# Minibinder design against an Actinomycetes twin-arginine translocation signal domain-containing protein

The target is a twin-arginine translocation signal domain-containing protein from an Actinomycetes bacterium.

Target sequence: MDRRTFLRKAGLGSVAVASAPGVLGALAMPAWADDEDEHRFRFVTVSSAGTIDSVTHLLIMNGNGRFGGSGIEGFGTWAHVNGADPNPATNLLASGRWRTLSLVSFTSIGTYAEVLEAGVLEARIFLRRLRPTRGSFEGTLKVVCNIGPGGLSTGQAEGVTVTIDGAPVGPFAPLSPALGLTIFIPPIGD

Starting binder sequence: DEKEEYIRLVILKLKDYAENEGSKSVKLKKSQLFAILLLIFLPGPEPPSFESLLEEGKDYFKYKKLPDGSYTVTMSVGDEEVIIEVIN

Predicted starting complex, target first:
């Protein structure tokens, strides 16, 4: 079963997964590749802006990146789908790519097993729509990772929140229960 | 290697989900597990199958087929382990 077929059977668009950031990640390794004080993030998530006029607005999103000090470098893909439409041939409303513009904040509440970090990341992002037509948008990304063992809870819902500036639909907020996974990786320390 | 690192991170995160439900295992649909495998392996331009991703991680995964046709996948790296009950 290929990736596109898998996502259609799950009622999710295949575009979000097909744009894996591996190649772009290699090209985006400037000064941060030499800084062992960086945090890293990775996620695959589904978020919702609710149902409006019989359309259930879902955002399927993946991301990979790193951040530290006052900088961030991250990217991925997104797909806006109608969750009320079970037909994968018609449920894709829009899709494209995204990247970070700037780090707004990161609040760490601690680490687990020295390799996972709980916290809240906020960044300004650029979204490029590739389907159905080309467009460019800016917005805000929030990524939340909780780790229950050890009491590492941010008090916020696990997942990804996206607000698109000036859009009639949004914010897209995490599902409850969460669908997908968010990971922060703390810096490699002494 | 990066593959092993991400498998370990996924194990720890999934153990957290299981503990929040008072369980020793996590129940995932096949589609959810497939998404997690894609997150771990970040495949190249050729679209992978679910089976190919399981094979890519074969040194870290153990499978147990159940009589009702369902199965479990156990992910292990070093001393860390999580059992995934694969549901519809």
């Amino acid at each position: 079963m290929d990736r596109r077929t898998f996502l259609r059977k799950a009622g999710l668009g295949s575009v979000a997964v097909a744009s894996a950031p591996g190649v772009l990640g290699a090209l985006a390794m400037p000064a941060w590749a030499d800084d062992e004080d960086e945090h890293r993030f990775r996620f695959v998530t589904v978020s919702s802006a609710g149902t409006i006029d019989s359309v259930t607005h879902l955002l399927i999103m993946n991301g990979n990146g790193r951040f530290g000090g006052s900088g961030i470098e991250g990217f991925g893909t997104w797909a806006h789908v109608n969750g009320a439409d079970p037909n994968p041939a018609t449920n894709l409303l829009a899709s494209g790519r995204w990247r970070t513009l700037s780090l707004v904040s990161f609040t760490s509440i601690g680490t687990y097993a020295e390799v996972l970090e709980a916290g809240v990341l906020e960044a300004r992002i650029f979204l490029r729509r590739l389907r159905p037509t080309r467009g460019s948008f800016e917005g805000t990304l929030k990524v939340v990772c909780n780790i229950g063992p050890g009491g590492l809870s941010t008090g916020q819902a696990e997942g990804v929140t996206v607000t698109i500036d000036g859009a009639p639909v949004g914010p897209f907020a995490p599902l409850s229960p969460a669908l997908g996974l968010t990971i922060f990786i703390p810096p490699i320390g002494d | 290697d990066e593959k092993e690192e991400y498998i370990r991170l996924v194990i720890l995160k999934l153990k957290d989900y299981a503990e929040n439900e008072g369980s020793k295992s996590v129940k995932l649909k096949k589609s959810q597990l497939f998404a997690i495998l894609l997150l771990i392996f970040l495949p190249g331009p050729e679209p992978p199958s679910f089976e190919s991703l399981l094979e890519e991680g074969k040194d870290y995964f153990k499978y147990k087929k159940l009589p009702d046709g369902s199965y479990t996948v156990t992910m292990s790296v070093g001393d860390e382990e999580v059992i995934i009950e694969v549901i519809n």

All structures and outcomes here are computational predictions, not measurements.

## 1. L12G/S31L

Predicted binding after L12G/S31L is weaker, and the variant cannot be placed reliably on the target. In the parent, here the starting design, helix 1 rests Leu12 against target Tyr112 and Leu116, while Ser31 has no stable contact. Glycine removes that nonpolar side chain and may also destabilize the helix.

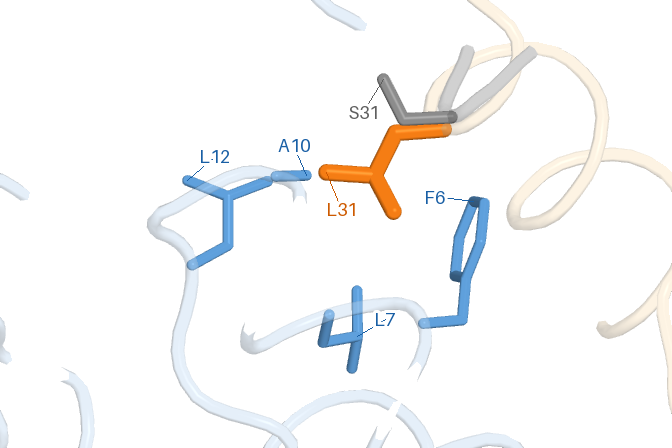
S31L overlaid on the parent's pose near target Phe6, Leu7, Ala10 and Leu12, with the old side chain gray, the new one orange and target residues blue. These views use one predicted model apiece and draw its polar contacts as dashes; a bond that most other predictions lack is treated as absent in the text.

## 2. L9M/F34L/E46Q

L9M/F34L/E46Q is flagged for lower predicted affinity, with no dependable pose. Of the binder residues replaced, only Leu9 has steady contacts, on a hydrophobic patch of target Val115, Leu116, Ile183 and Ile185. Flexible methionine may fit there less well, though its effect is not isolated.

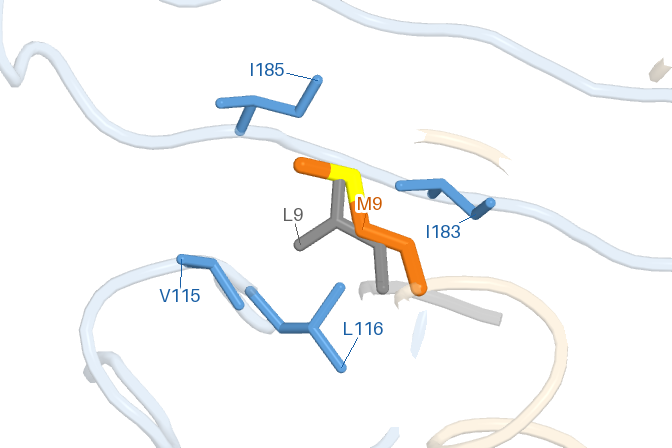
L9M beside target Val115, Leu116, Ile183 and Ile185.

## 3. E5Q/K13I/E51V

E5Q/K13I/E51V lowers predicted affinity and leaves the pose uncertain. The parent's Glu5 forms a salt bridge with target Arg40. Its Lys13 pairs with target Glu158, hydrogen-bonds to the Asn146 backbone and touches Leu181. Neither replacement is charged, which is a likelier cause than the change at non-contacting Glu51.

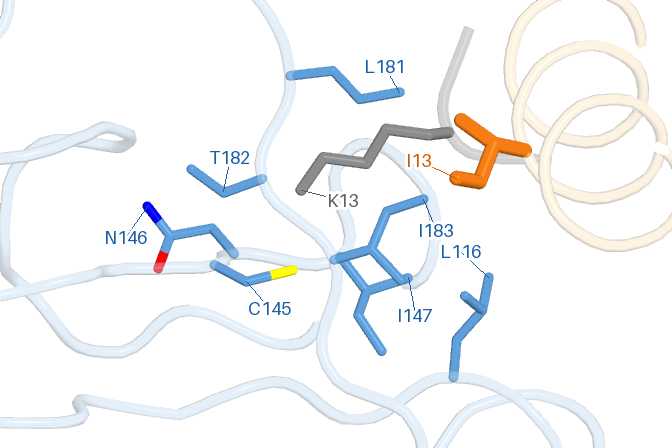
K13I among target Leu116, Cys145, Asn146, Ile147 and Leu181 to Ile183.

## 4. F34M/P48T

F34M/P48T is predicted to make the binder bind worse, and no reliable pose emerges. Neither Phe34 in helix 2 nor Pro48 in a loop touches the target consistently in the parent, so contacts do not explain the result.

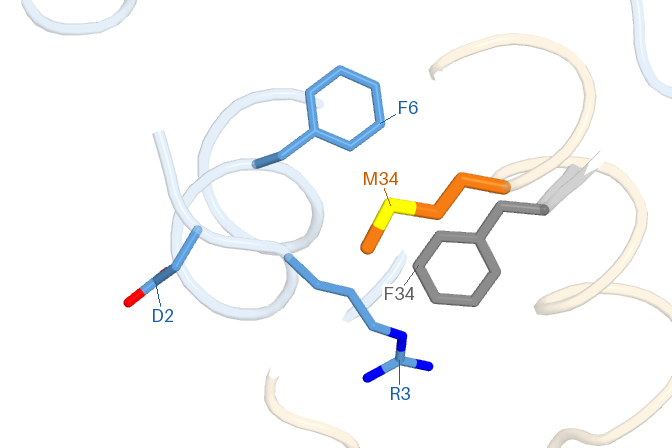
F34M near target Asp2, Arg3 and Phe6.

## 5. E46Y/P47N

E46Y/P47N appears beneficial to predicted binding, and the variant becomes the parent. Neither loop position has a stable contact before or after. The pose shifts, and the binder even loses the Tyr6 hydrogen bond to target Arg42, the Leu9 contact with Ile183 and the Leu42 contact with Arg42. The contacts leave this gain unexplained.

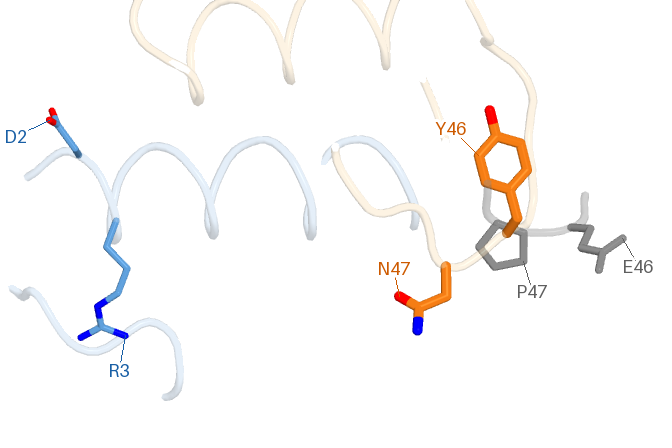
E46Y/P47N with target Asp2 and Arg3.

## 6. E5L/R8E/L9H

With E5L/R8E/L9H, the binder's predicted hold loosens and its placement becomes unreliable. Leucine cannot keep Glu5's salt bridge to target Arg40, and polar histidine replaces Leu9 against target Val115, Leu116 and Ile185. Binder Arg8, which only grazes Val115, reverses charge. Any of these could contribute.

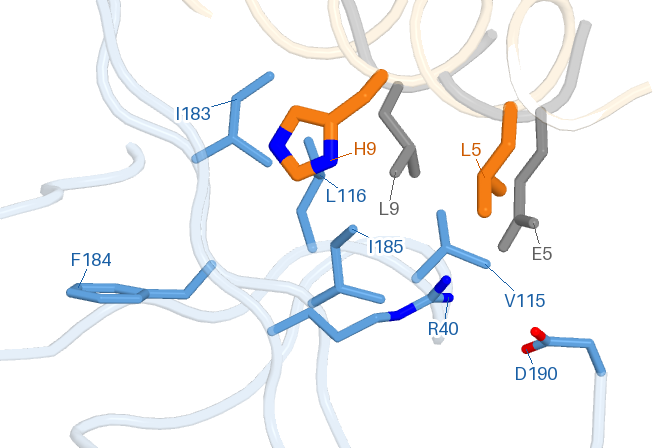
L9H and E5L overlaid on the parent's pose near target Arg40, Val115, Leu116, Ile183 and Ile185.

## 7. L39F/G44E

Predicted binding after L39F/G44E is much stronger, and both edits carry forward. In helix 2, Leu39 touches target Phe43 and Val44. Phe39 keeps these, extends to Arg42, Leu181 and Ile183, and makes a backbone hydrogen bond to Arg42. The ring probably fills this largely nonpolar strand surface better, although it arrives together with Glu44, which just brushes target Ser19.

As the pose shifts, binder Ile40 gains a backbone hydrogen bond to target Arg42, Leu42 regains contact with that arginine, and Lys13 trades the Asn146 backbone for that of Thr182. Binder Leu12 loses target Leu116, and Tyr17 loses a hydrogen bond to Glu158.

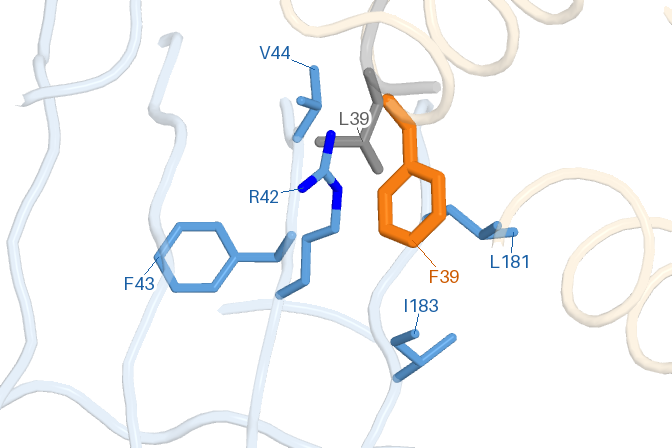
L39F against target Arg42, Phe43, Val44, Leu181 and Ile183.

## 8. K13M/E19M

K13M/E19M is flagged for a large drop in predicted affinity. Met13 lies against target Leu116 and Leu181 but gives up lysine's salt bridge to Glu158 and hydrogen bond to the Thr182 backbone. Position 19 loses only a faint contact with target Tyr112. In the shifted pose, binder Asp16 hydrogen-bonds to Tyr112 instead of the Gly148 backbone. Together with step 3, this suggests that position 13 needs a charged tip as well as a hydrocarbon stem.

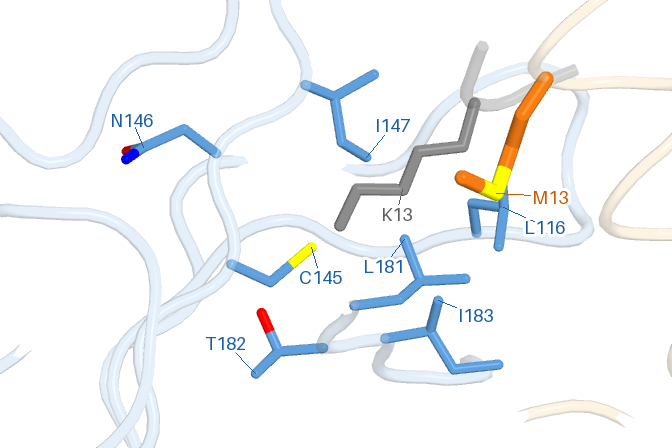
K13M among target Leu116, Cys145, Asn146, Ile147 and Leu181 to Ile183.

## 9. K3E/P43L

K3E/P43L sharply lowers predicted affinity. Glu3 picks up a marginal contact with target Arg3, and Leu43 loses proline's light touch on Val17. The binder moves: Glu19 meets target Pro149, but Tyr6 leaves Ile183 and Leu42 leaves Asn62. The direct changes are small, so proline may matter by holding the loop in shape.

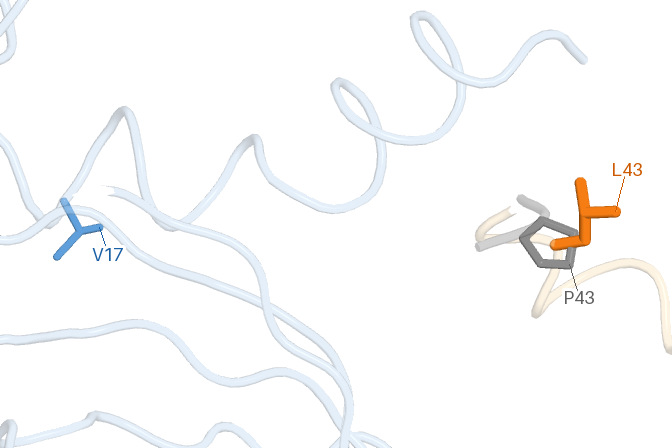
P43L near target Val17.

## 10. Q32Y/E44T

Q32Y/E44T is predicted to make the binder bind far worse. Gln32 touches target Leu179, whereas Tyr32 reaches Val44 and Gly180 and hydrogen-bonds to the backbone of Gly180 and Leu181. Thr44 drops the slight contact with target Ser19. The pose changes, costing the Ile40 backbone bond and the Leu42 contact with target Arg42. New local contacts evidently do not guarantee a better overall fit.

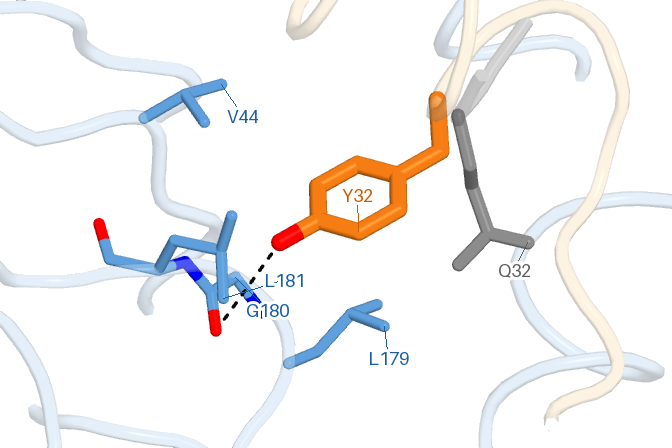
Q32Y with target Val44, Leu179, Gly180 and Leu181, the old binder overlaid on the new pose.

## 11. Q32I/A35K

Q32I/A35K appears highly detrimental to predicted binding, with no trustworthy pose. The parent's Gln32 rests on target Leu179, and Ala35 just reaches Val44, Leu179 and Gly180. Lysine would bring a charge to this nonpolar spot, and β-branched isoleucine may suit helix 2 less well than glutamine.

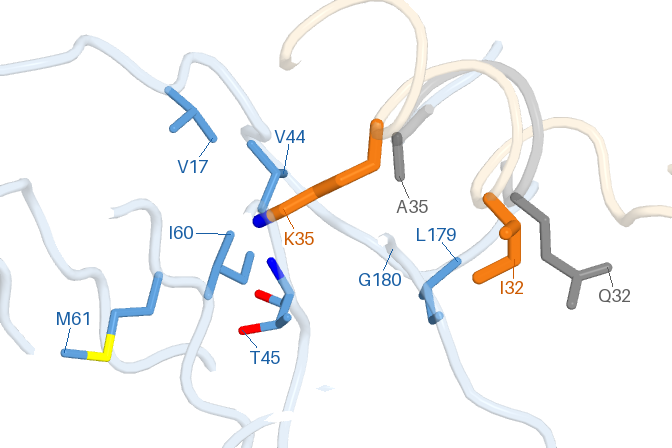
A35K and Q32I overlaid on the parent's pose near target Val44, Thr45, Ile60, Leu179 and Gly180.

## 12. Y17F/F34A

With Y17F/F34A, the predicted hold on the target loosens. Tyr17 sits against target Leu181, which Phe17 hardly reaches. Phe34 now contacts target Leu7 in the parent, and alanine loses this. Both edits trim the interface, so either could be responsible.

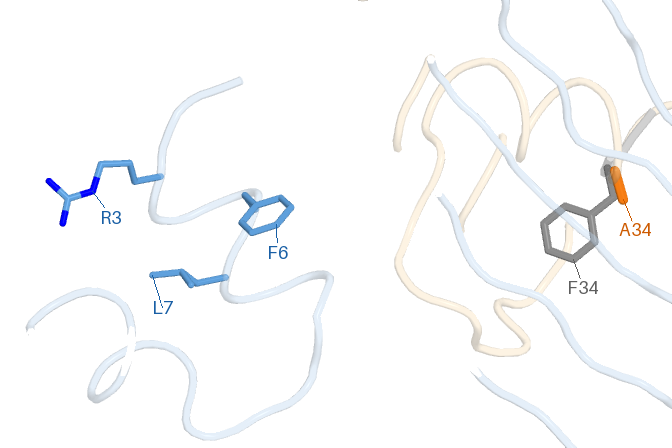
F34A near target Arg3, Phe6 and Leu7.

## 13. L38Q/L42S

Predicted binding after L38Q/L42S is much weaker. Gln38 loses leucine's contact with target Val15. Ser42 hydrogen-bonds to target Arg42 but gives up leucine's packing against Arg42 and Asn62, and binder Tyr6 slips off Ile183 as the pose moves. The new bond probably cannot repay the lost hydrophobic contact.

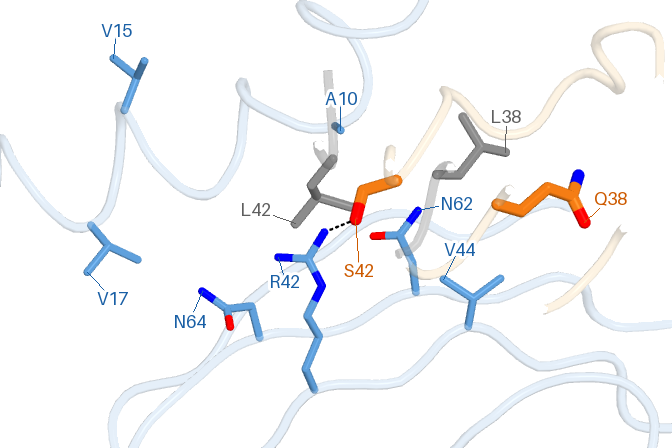
L42S and L38Q near target Val15, Arg42, Val44 and Asn62.

## 14. L9Y/A35L/S49T

L9Y/A35L/S49T is flagged for higher predicted affinity and becomes the parent. Tyr9 keeps leucine's contacts with target Val115, Leu116 and Ile185 and adds Ile183. Where Ala35 only skims the surface, Leu35 settles against target Leu12, Val46, Leu179 and Gly180. Thr49, like serine, stays clear of the target. Fuller coverage of both hydrophobic patches is a plausible cause, but the edits cannot be credited separately.

With the accompanying shift, binder Leu42 exchanges packing against target Arg42 for a backbone hydrogen bond to it. Ile40 loses its own bond there, and Tyr6 leaves target Ile183.

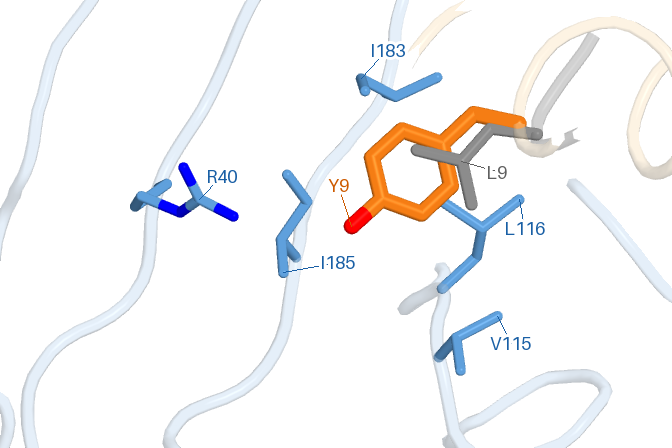
L9Y with target Arg40, Val115, Leu116, Ile183 and Ile185.

## 15. D16E/T49Y

D16E/T49Y lowers predicted affinity. Glu16 retains aspartate's contacts with target Tyr112 and Ile147 and its hydrogen bond to the Gly148 backbone, and also packs against that glycine. Position 49 remains out of contact. The pose shifts, but the contacts offer no clear reason for the decline.

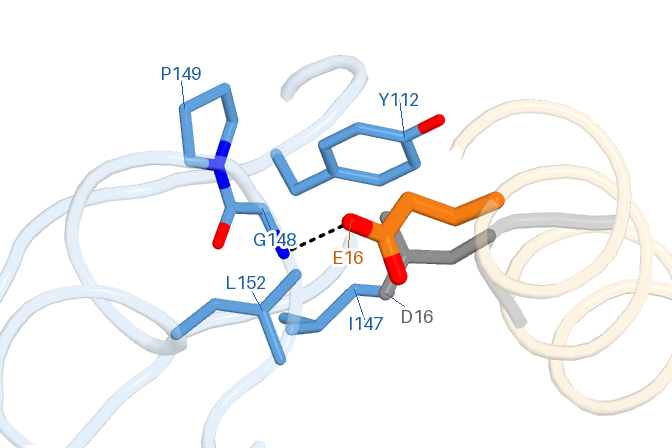
D16E beside target Tyr112, Ile147, Gly148, Pro149 and Leu152.

## 16. Y9M/N20I/P43I

Y9M/N20I/P43I is predicted to make the binder bind far worse, so the parent stays. Met9 keeps target Leu116 and Ile185 but loses Val115 and Ile183. Ile20 loses asparagine's contact with target Leu152, and Ile43 loses proline's with Gly22 and Gly25. Binder Tyr6 returns to Ile183 in the altered pose, apparently without making up for these losses.

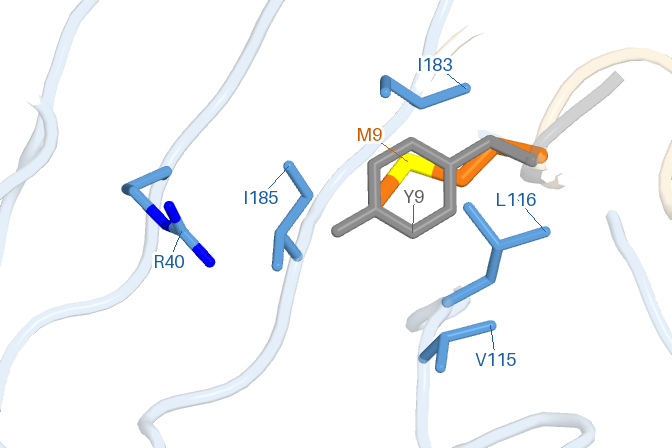
Y9M with target Arg40, Val115, Leu116, Ile183 and Ile185.

## The best design and what the target favors

The best design comes from step 14 and carries L9Y/A35L/L39F/G44E/E46Y/P47N/S49T. Its interface is modelled with confidence, and its predicted binding is far better than that of the start.

Final sequence: DEKEEYIRYVILKLKDYAENEGSKSVKLKKSQLFLILLFIFLPEPYNPTFESLLEEGKDYFKYKKLPDGSYTVTMSVGDEEVIIEVIN

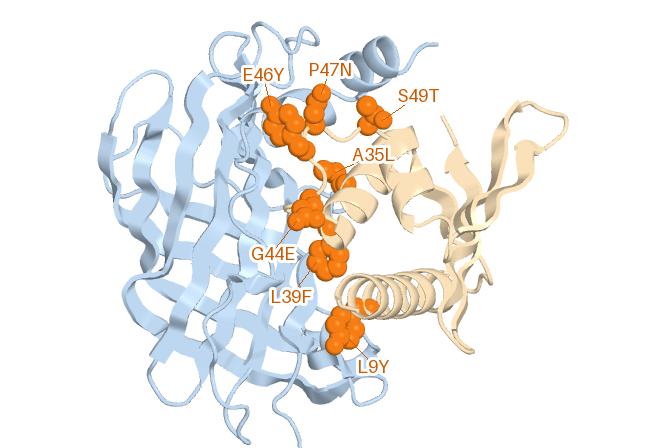
The final complex, with the target pale blue, the binder pale orange and side chains that differ from the start as orange spheres.

The predictions favor large hydrophobic or aromatic side chains on the target's nonpolar patches. Binder Tyr9 covers Val115, Leu116, Ile183 and Ile185; Leu35 covers Val46 and Leu179; and Phe39 spans Arg42 to Val44, Leu181 and Ile183. The binder's Leu12, Phe34, Leu38 and Leu42 also appear worth keeping.

Around this core, the predictions favor matched polar groups: binder Glu5 for target Arg40, Lys13 for Glu158 and the Thr182 backbone, and Asp16 for the Gly148 backbone. Target Arg42 takes hydrogen bonds from binder Tyr6 and the backbone at positions 39 and 42.

They disfavor removing the charges at binder positions 5 and 13, shrinking the hydrophobic contacts or making them polar, placing methionine or histidine at 9 or lysine at 35, and replacing Gln32 or Pro43. Because every step combines edits, these preferences are inferences about individual positions.